One arginine stands among the glutamates of this site, the only positive side chain on an acidic surface that also offers methionines and a phenylalanine. The target is an ester cyclase from Halobacteriales, possibly a single domain of it, and the binder is an antibody Fv. Every structure and binding outcome here is a computed prediction, with no measurement behind it.

Target: MTPQTLTTENHEIAERVFTDLLDGHDLALIPDLYAADCALYGMTGPEPIDREEYETFLSMYFEAFPDLSFEIEETISDGDRVGVRWTSRGTHTGELMDLPVTGKPVTVTGLSFIHIDGGMITAVYNNHDRLGLLEQLGAIPDSPRKMVGFVLGQLRGRLARR

Starting design: VH: EVQLVESGGGLMRPGGSLKLSCAASGFTFRFFDFSWVRQTPEKRLEWVAYIRYSGSTKYYADTEKGRFTISRDNAKNTLYLQLSSLKIEDTAMYYCVRQISSTRALQYWGQGTSVTVSS VL: DIKMTQSPSSMYASLGERVTFTCKASQDIGNELSWFQQRPGKSPKTLIYRANTLKDGVPSRFSGSGSGQDYSLTISSLEYEDMGVYFCLQSYDVPFTFGGGTKLELK

Computed backbone of the complex, before any changes:
């Protein structure tokens, strides 16, 4: 397979992630797109999650934001690497962990760097605006004054638990 | 590596109470739904209870009739089953089972903890 | 409640044979069916979910098939470690219900 043909095929795989899996909410595609030993970084913390955890992670977000959408802003492809800049939009109408349903619309931007080998995704290095998401939902302060109140509330909560 | 370790079983008289625990490690506990499943002395498998990853939704088998309560502590990575008003037919090996919320698939089973109810 | 029927309750097979287990639901369960293996003295182990999806780490000699009310688990070539009891489960509707199991014994 030529380098240009491989780049085109890998670009198409990455596009299916954003159009069919993420924008289309088709979790059944995960075994078709992601290798069994795939490692996904930047989803919850410094440690990667596996593709079983990723399915659950996406399920939580699709339930919380049933209208969650993804738009590809640009891509860069070179062989077995695809970089994607994207924008996601949704309305918070379902349960999301500890957060009460807010009804608020959100717009989140992010970057994904995708490794593909043998036609399967083997790693994803994701970075998205989690702070911006939480600010839009009202879960954390979005000004210095609100930040001071938030910090004091956290300290009071810790003392109350004692 | 996914690990689920049940504890808290024992020998009880009818009418007694026990609290079973399941300590989880090797995965992101707060992402997963859980069930308790028991295996009777006759080796039949019976689903007992289900809890959603957030703890917001719980389901119970009809045979429990409000005697059992499932709960979880996501900060401690621990699942619980409170057994109350125990009956002889509650004698079983109790398993903690991790499942995926989107498919309800039971994926990983613990080693089990034994509960024996006898007079 | 949805009743899950497995028959026969036990069967023999020789090493290398193709073995098929069956499970029948009392209603359509929309492929929300799982298969489990329990080896002697061990806890159950999930093999298949959603009727035909092989769980990661399960050998490829196992496969699932079926739809509606009728489901099958197949071992393409029996190995010694495959001895045990096989259970099906519907997770279509609460309460989730298991079949009675089929014990596989070596001939």
């Amino acid at each position: 397979m030529t380098p240009q043909t491989l780049t085109t095929e890998n670009h198409e795989i990455a596009e299916r992630v954003f159009t069919d899996l993420l924008d289309g909410h088709d979790l059944a595609l995960i075994p078709d797109l992601y290798a069994a030993d795939c490692a996904l970084y930047g989803m919850t913390g410094p440690e990667p999650i596996d593709r079983e955890e990723y399915e659950t992670f996406l399920s939580m977000y699709f339930e919380a934001f049933p209208d969650l959408s993804f738009e590809i802003e640009e891509t860069i492809s070179d062989g077995d690497r695809v970089g994607v800049r994207w924008t996601s939009r949704g309305t918070h109408t379902g349960e999301l962990m500890d957060l009460p349903v807010t009804g608020k619309p959100v717009t989140v931007t992010g970057l994904s760097f995708i490794h593909i080998d043998g036609g399967m995704i083997t790693a994803v290095y994701n970075n998205h605006d989690r702070l911006g998401l939480l600010e839009q939902l009202g879960a954390i302060p979005d000004s210095p004054r609100k930040m001071v109140g938030f910090v004091l509330g956290q300290l009071r909560g810790r003392l109350a638990r004692r | 590596e996914v690990q689920l370790v049940e504890s808290g079983g024992g020998l009880m008289r009818p009418g007694g109470s026990l609290k079973l625990s399941c300590a989880a490690s090797g995965f992101t506990f707060r992402f997963f739904d859980f069930s308790w499943v028991r295996q009777t002395p006759e080796k039949r498998l019976e689903w007992v209870a289900y809890i959603r990853y957030s703890g917001s939704t719980k389901y119970y088998a009809d045979t429990e009739k409000g005697r059992f309560t499932i709960s979880r502590d996501n900060a401690k990575n621990t699942l619980y089953l409170q057994l109350s008003s125990l009956k002889i037919e509650d004698t079983a090996m109790y398993y903690c089972v991790r499942q995926i919320s989107s498919t309800r698939a039971l994926q990983y089973w613990g080693q089990g903890t034994s509960v024996t109810v006898s007079s | 409640d949805i009743k899950m029927t497995q028959s026969p309750s036990s069967m023999y097979a020789s090493l290398g044979e193709r073995v098929t287990f069956t499970c029948k639901a009392s209603q359509d369960i929309g492929n929300e069916l799982s298969w489990f293996q329990q080896r002697p003295g061990k806890s159950p182990k999930t093999l298949i979910y959603r009727a035909n999806t092989l769980k990661d780490g399960v050998p490829s000699r196992f496969s699932g098939s079926g739809s509606g009310q009728d489901y099958s688990l197949t071992i393409s070539s029996l190995e010694y470690e495959d001895m045990g009891v096989y259970f099906c489960l519907q997770s279509y509707d609460v309460p989730f219900t298991f079949g009675g199991g089929t014990k596989l014994e070596l001939k």

Binder residues carry VH or VL, target residues have no prefix, and numbering is sequential along each chain. That arginine is R51, in a helical stretch with E52, E53, E55, T56, F57, M60 and E63. Loops contribute T44, I49, E95 and M97. Each mutant is built on and compared with the reference, the best design so far, which at first is the starting design.

Problem: What does VH Q107→R, in CDR-H3, do to predicted binding?

Solution: It improves it. The glutamine only grazes E52, whereas the longer, positive arginine forms salt bridges with E52 and E55. Pairing with these acids probably outweighs the loss of VH F31 packing against E53. This mutant becomes the reference.

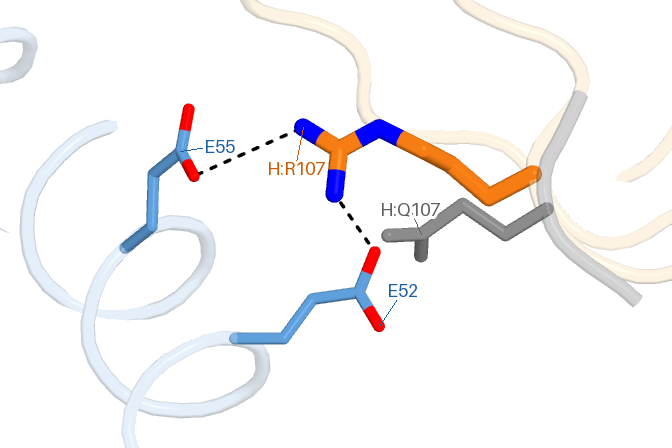
VH Q107→R beside E52 and E55, with the old side chain gray, the new one orange and target residues blue. Throughout, dashed lines are the polar contacts of just the one model drawn; only those that persist from model to model count as bonds in the text.

Problem: How does VH I100→L, an exchange of isomers in CDR-H3, compare?

Solution: It ranks about level, and the reference stays. Isoleucine rests against E52, leucine against E55. VL R50 gains a salt bridge to E55 as VH R107 loses its own, and VH F31 regains E53. These trades seem to cancel.

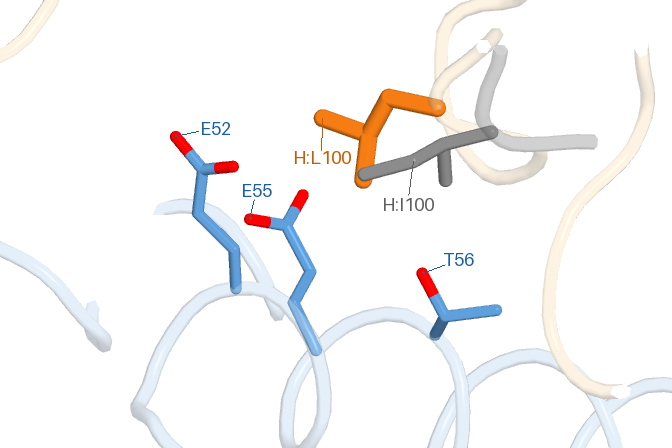
VH I100→L with E52, E55 and T56.

Problem: What follows from reversing a CDR-H3 charge with VH R107→E?

Solution: The mutant ranks far lower and is dropped. The arginine pairs with E52 and E55, but with glutamate the complex cannot be placed reliably. Repulsion between acids is the likely cause, fitting the order at this position: positive, then neutral, then negative.

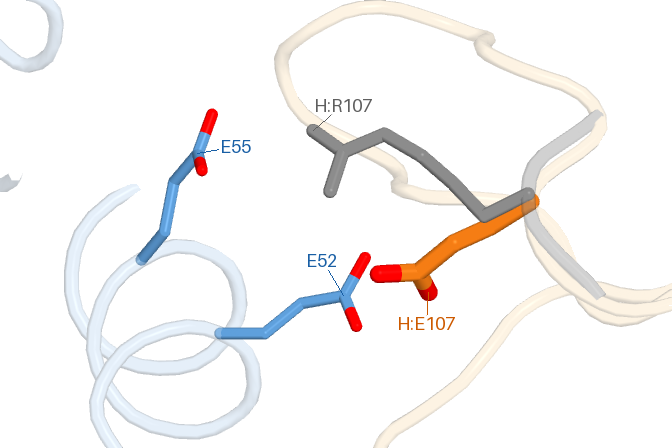
VH R107→E laid onto the earlier design's pose, with E52 and E55.

Problem: How does VH T28→I, a move from polar to hydrophobic in CDR-H1, fare?

Solution: The calculation favors it, and it becomes the reference. Threonine hydrogen-bonds to E53 through both side chain and backbone. Isoleucine keeps the backbone bond and packs against E53 instead, a reminder that glutamate has a nonpolar stem. VH R30 also gains a hydrogen bond to T44 and VH F31 packs on E53 again, so the benefit may be spread along the loop.

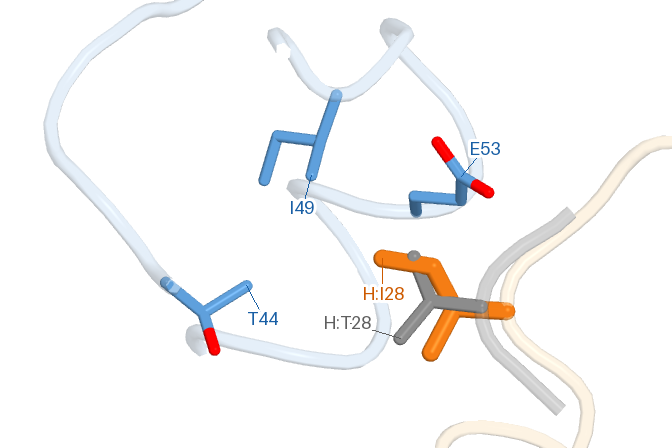
VH T28→I with T44, I49 and E53.

Problem: Where does VH Y53→F, which removes a hydroxyl from CDR-H2, rank?

Solution: Lower, so tyrosine stays. Tyrosine lies against M60 and M97, while phenylalanine keeps only M60. The hydroxyl may help hold the ring toward the M97 loop. An unfavorable approach of VL D56 to E52 also disappears, evidently without making up the loss.

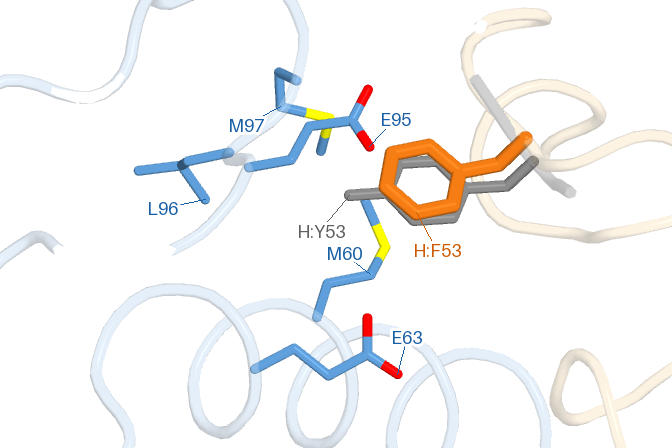
VH Y53→F with M60, E63, E95, L96 and M97.

Problem: What is expected of VH R98→H, at the base of CDR-H3?

Solution: A much weaker binder, which is not kept. Arginine forms a salt bridge with E52, and the histidine mutant yields no trustworthy pose. Histidine is shorter and mostly uncharged near neutral pH, so it probably supplies neither the reach nor the charge for that pairing.

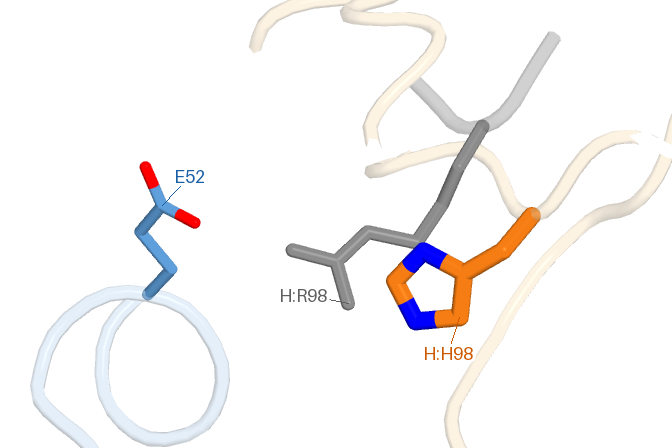
VH R98→H with E52.

Problem: How does the calculation treat VL D56→R, a charge reversal in CDR-L2?

Solution: It strongly disfavors it, and aspartate stays. Although the aspartate sits near the like charge of E52, it forms a salt bridge with R51. Arginine gives that up and merely packs on A36, perhaps pushed away by R51. Even on an acidic target, the immediate partner appears to matter more than the overall charge.

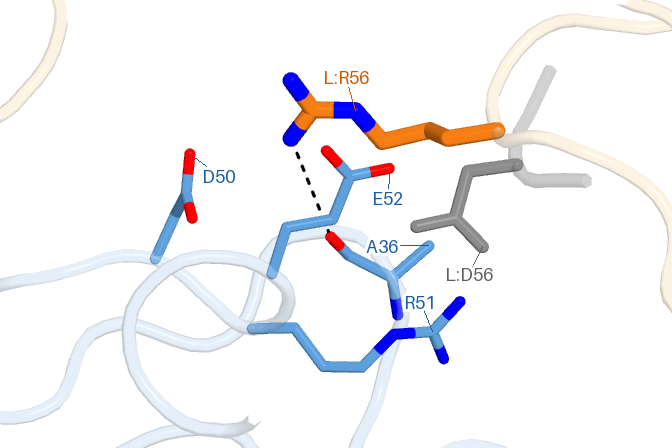
VL D56→R with A36, D50, R51 and E52.

Problem: What happens when VH F31→Y adds a hydroxyl in CDR-H1?

Solution: Predicted binding is reduced, and the reference stands. Phenylalanine packs on T44, E53, T56, F57 and M60. Tyrosine loses E53 but reaches M97 and hydrogen-bonds to T44, while VH F32 gains packing on T56 and VH R52 on E95. These contacts do not readily explain the decline, though partly burying a hydroxyl may cost more than its bond returns.

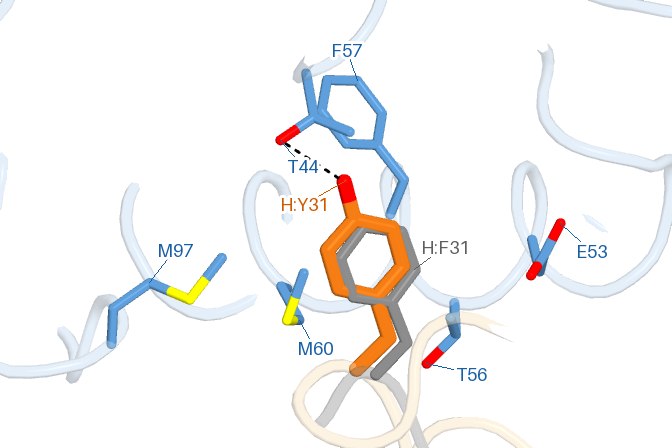
VH F31→Y with T44, E53, T56, F57, M60 and M97.

Problem: How does VH S56→K, which adds a positive charge to CDR-H2, rank?

Solution: It ranks lower and is set aside. Serine hydrogen-bonds to E95, whereas lysine only brushes E95 and M97 and forms no salt bridge. The spacing apparently suits a short donor, and an opposite charge nearby does not guarantee a pairing.

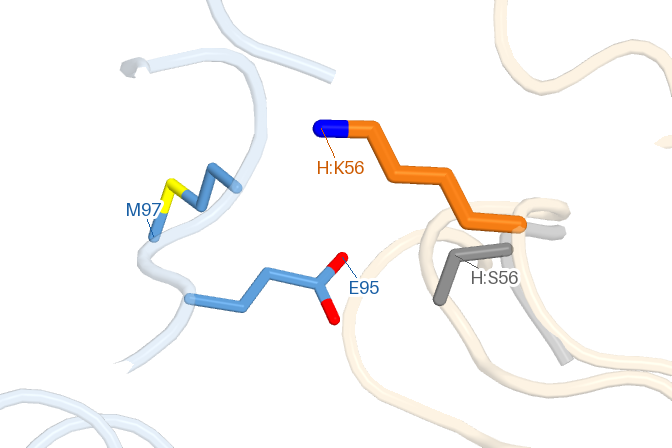
VH S56→K with E95 and M97.

Problem: What comes of shortening a CDR-H2 side chain with VH R52→S?

Solution: This mutant is expected to be a weaker binder, so arginine stays. Its guanidinium forms salt bridges with E63 on the helix and E95 in the loop, while serine makes no lasting contact with the target. Spanning these acids seems to need length and charge.

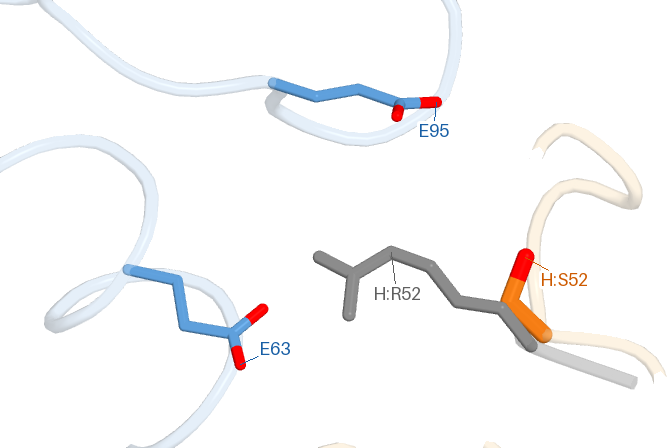
VH R52→S with E63 and E95.

Problem: How is VL R50→L, from charged to hydrophobic in CDR-L2, judged?

Solution: The calculation disfavors it, and the reference is unchanged. Here the arginine forms a salt bridge with E55. Leucine finds no steady partner, even with L27 and A28 in the vicinity, so it probably surrenders a charge pair for nothing.

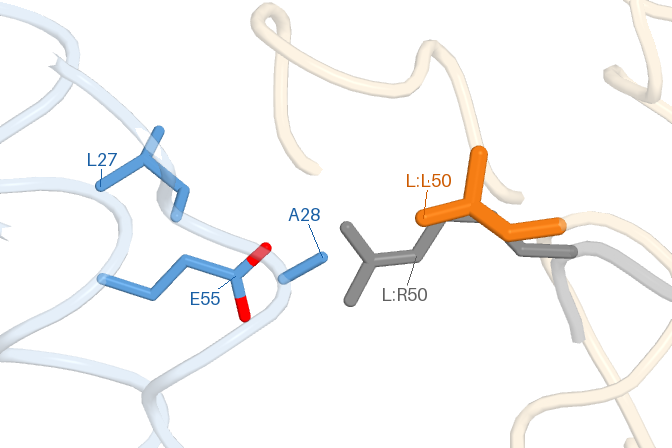
VL R50→L with L27, A28 and E55.

Problem: Where does VH Y53→L, an aliphatic replacement in CDR-H2, rank?

Solution: Far below the reference, which keeps its tyrosine. That ring packs on M60 and M97, and with leucine no dependable pose emerges. Since phenylalanine loses less on the same reference, the aromatic ring itself probably matters, as well as the hydroxyl. Flat rings often pack well against methionine.

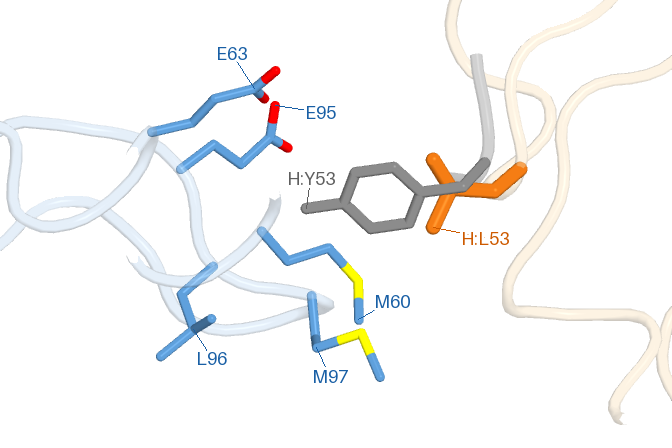
VH Y53→L with M60, E63, E95, L96 and M97.

Problem: What does a larger ring in CDR-H1, VH F31→W, bring?

Solution: Predicted binding is improved, and the mutant becomes the reference. Tryptophan keeps the packing on T44, E53, T56, F57 and M60, extends it to I49 and M97, and adds a backbone hydrogen bond with T56. VH F32 and VH I100 now pack on T56 and VH S101 hydrogen-bonds to E63, although VH R30 loses its bond to T44. Set beside tyrosine, this suggests that the patch rewards a broad, mostly nonpolar surface.

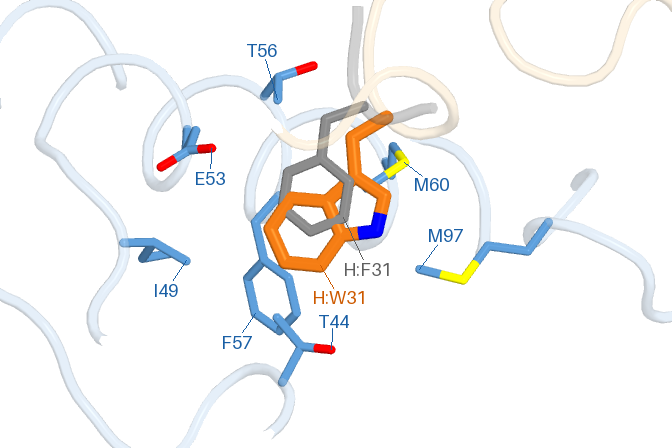
VH F31→W with T44, I49, E53, T56, F57, M60 and M97.

Problem: How does VH I100→L in CDR-H3 fare on this new reference?

Solution: Predicted binding is essentially unchanged, and isoleucine stays. It now packs on E55 and T56, while leucine touches only E55 and the bond from VH S101 to E63 lapses. Neither contact seems decisive, and the position tolerates both isomers on both references.

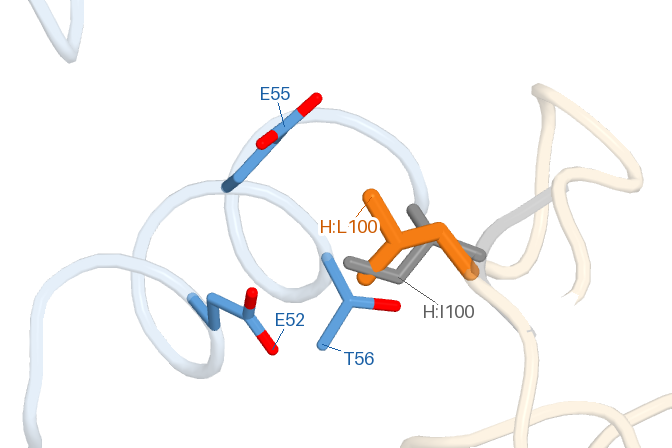
VH I100→L with E52, E55 and T56.

Problem: What is the effect of VH T103→V, a methyl for a hydroxyl in CDR-H3?

Solution: The mutant ranks about the same and is not carried forward. Both side chains only skim E55, and new packing of VH Y108 on E52 brings no clear benefit. At the fringe of the interface, polarity seems to count for little.

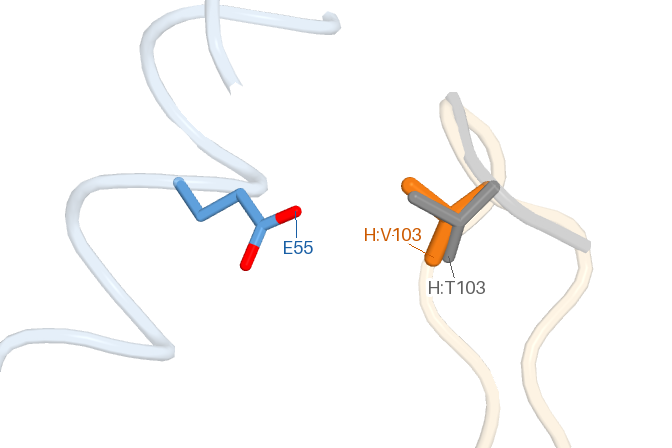
VH T103→V with E55.

Problem: How does VH Y53→F in CDR-H2 rank now that VH W31 is present?

Solution: Far lower, and tyrosine is retained. In this reference it packs on M60 and M97 and also hydrogen-bonds to the backbone of M97. Phenylalanine keeps only M60, and new packing of VH S54 on E95 does not compensate. The hydroxyl's bond may explain why the same edit costs more than before.

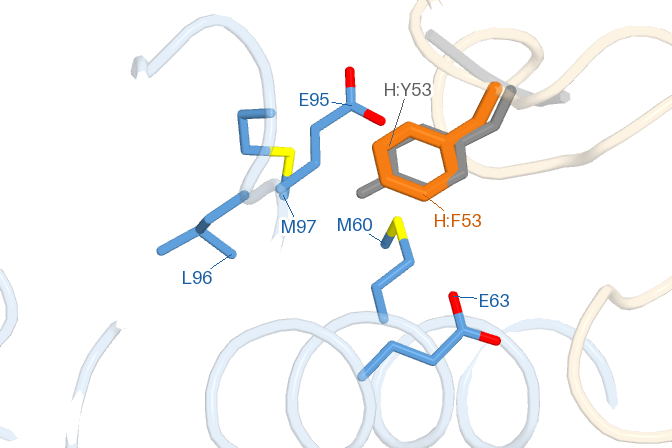
VH Y53→F with M60, E63, E95, L96 and M97.

Problem: What does lengthening an acid in CDR-H1, VH D33→E, do?

Solution: It leaves predicted binding about where it was, and the reference stands. Neither side chain has a steady contact with the target, so the extra methylene presumably has nothing to act on.

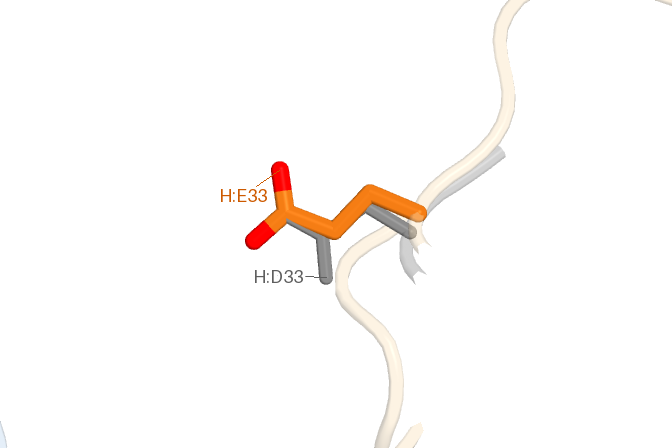
VH D33→E, with no target residue close enough to be drawn.

The best design overall is therefore VH T28→I + VH F31→W + VH Q107→R. It ranks far higher than the starting design, and its interface is predicted with confidence.

Final design: VH: EVQLVESGGGLMRPGGSLKLSCAASGFIFRWFDFSWVRQTPEKRLEWVAYIRYSGSTKYYADTEKGRFTISRDNAKNTLYLQLSSLKIEDTAMYYCVRQISSTRALRYWGQGTSVTVSS VL: DIKMTQSPSSMYASLGERVTFTCKASQDIGNELSWFQQRPGKSPKTLIYRANTLKDGVPSRFSGSGSGQDYSLTISSLEYEDMGVYFCLQSYDVPFTFGGGTKLELK

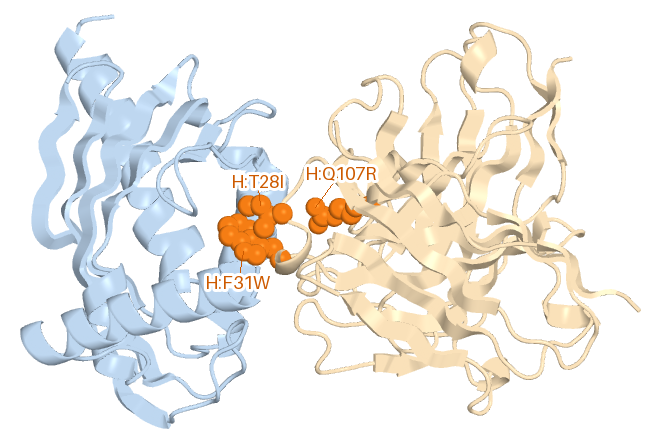
The whole final complex, with the target pale blue, the binder pale orange and the side chains that differ from the start as orange spheres.

What, then, does this target want from a binder? The predictions favor an aromatic center flanked by matched charges. Tryptophan at VH 31 covers the patch around F57 and M60, and tyrosine at VH 53 lies against M60 and M97 while bonding to the M97 backbone. Isoleucine at VH 28 packs on E53 and keeps its backbone bond. Arginines serve the acids: VH 98 for E52, VH 107 for E52 and E55, VL 50 for E55, and VH 52 for E63 and E95. A short donor at VH 56 suits E95, and R51 calls for an acid at VL 56.

The calculation disfavors like charges at VH 107 and VL 56, removal of the paired arginines, lysine at VH 56, tyrosine at VH 31, and loss of the hydroxyl or ring at VH 53. The conservative edits tried at VH 33, VH 100 and VH 103 make little predicted difference.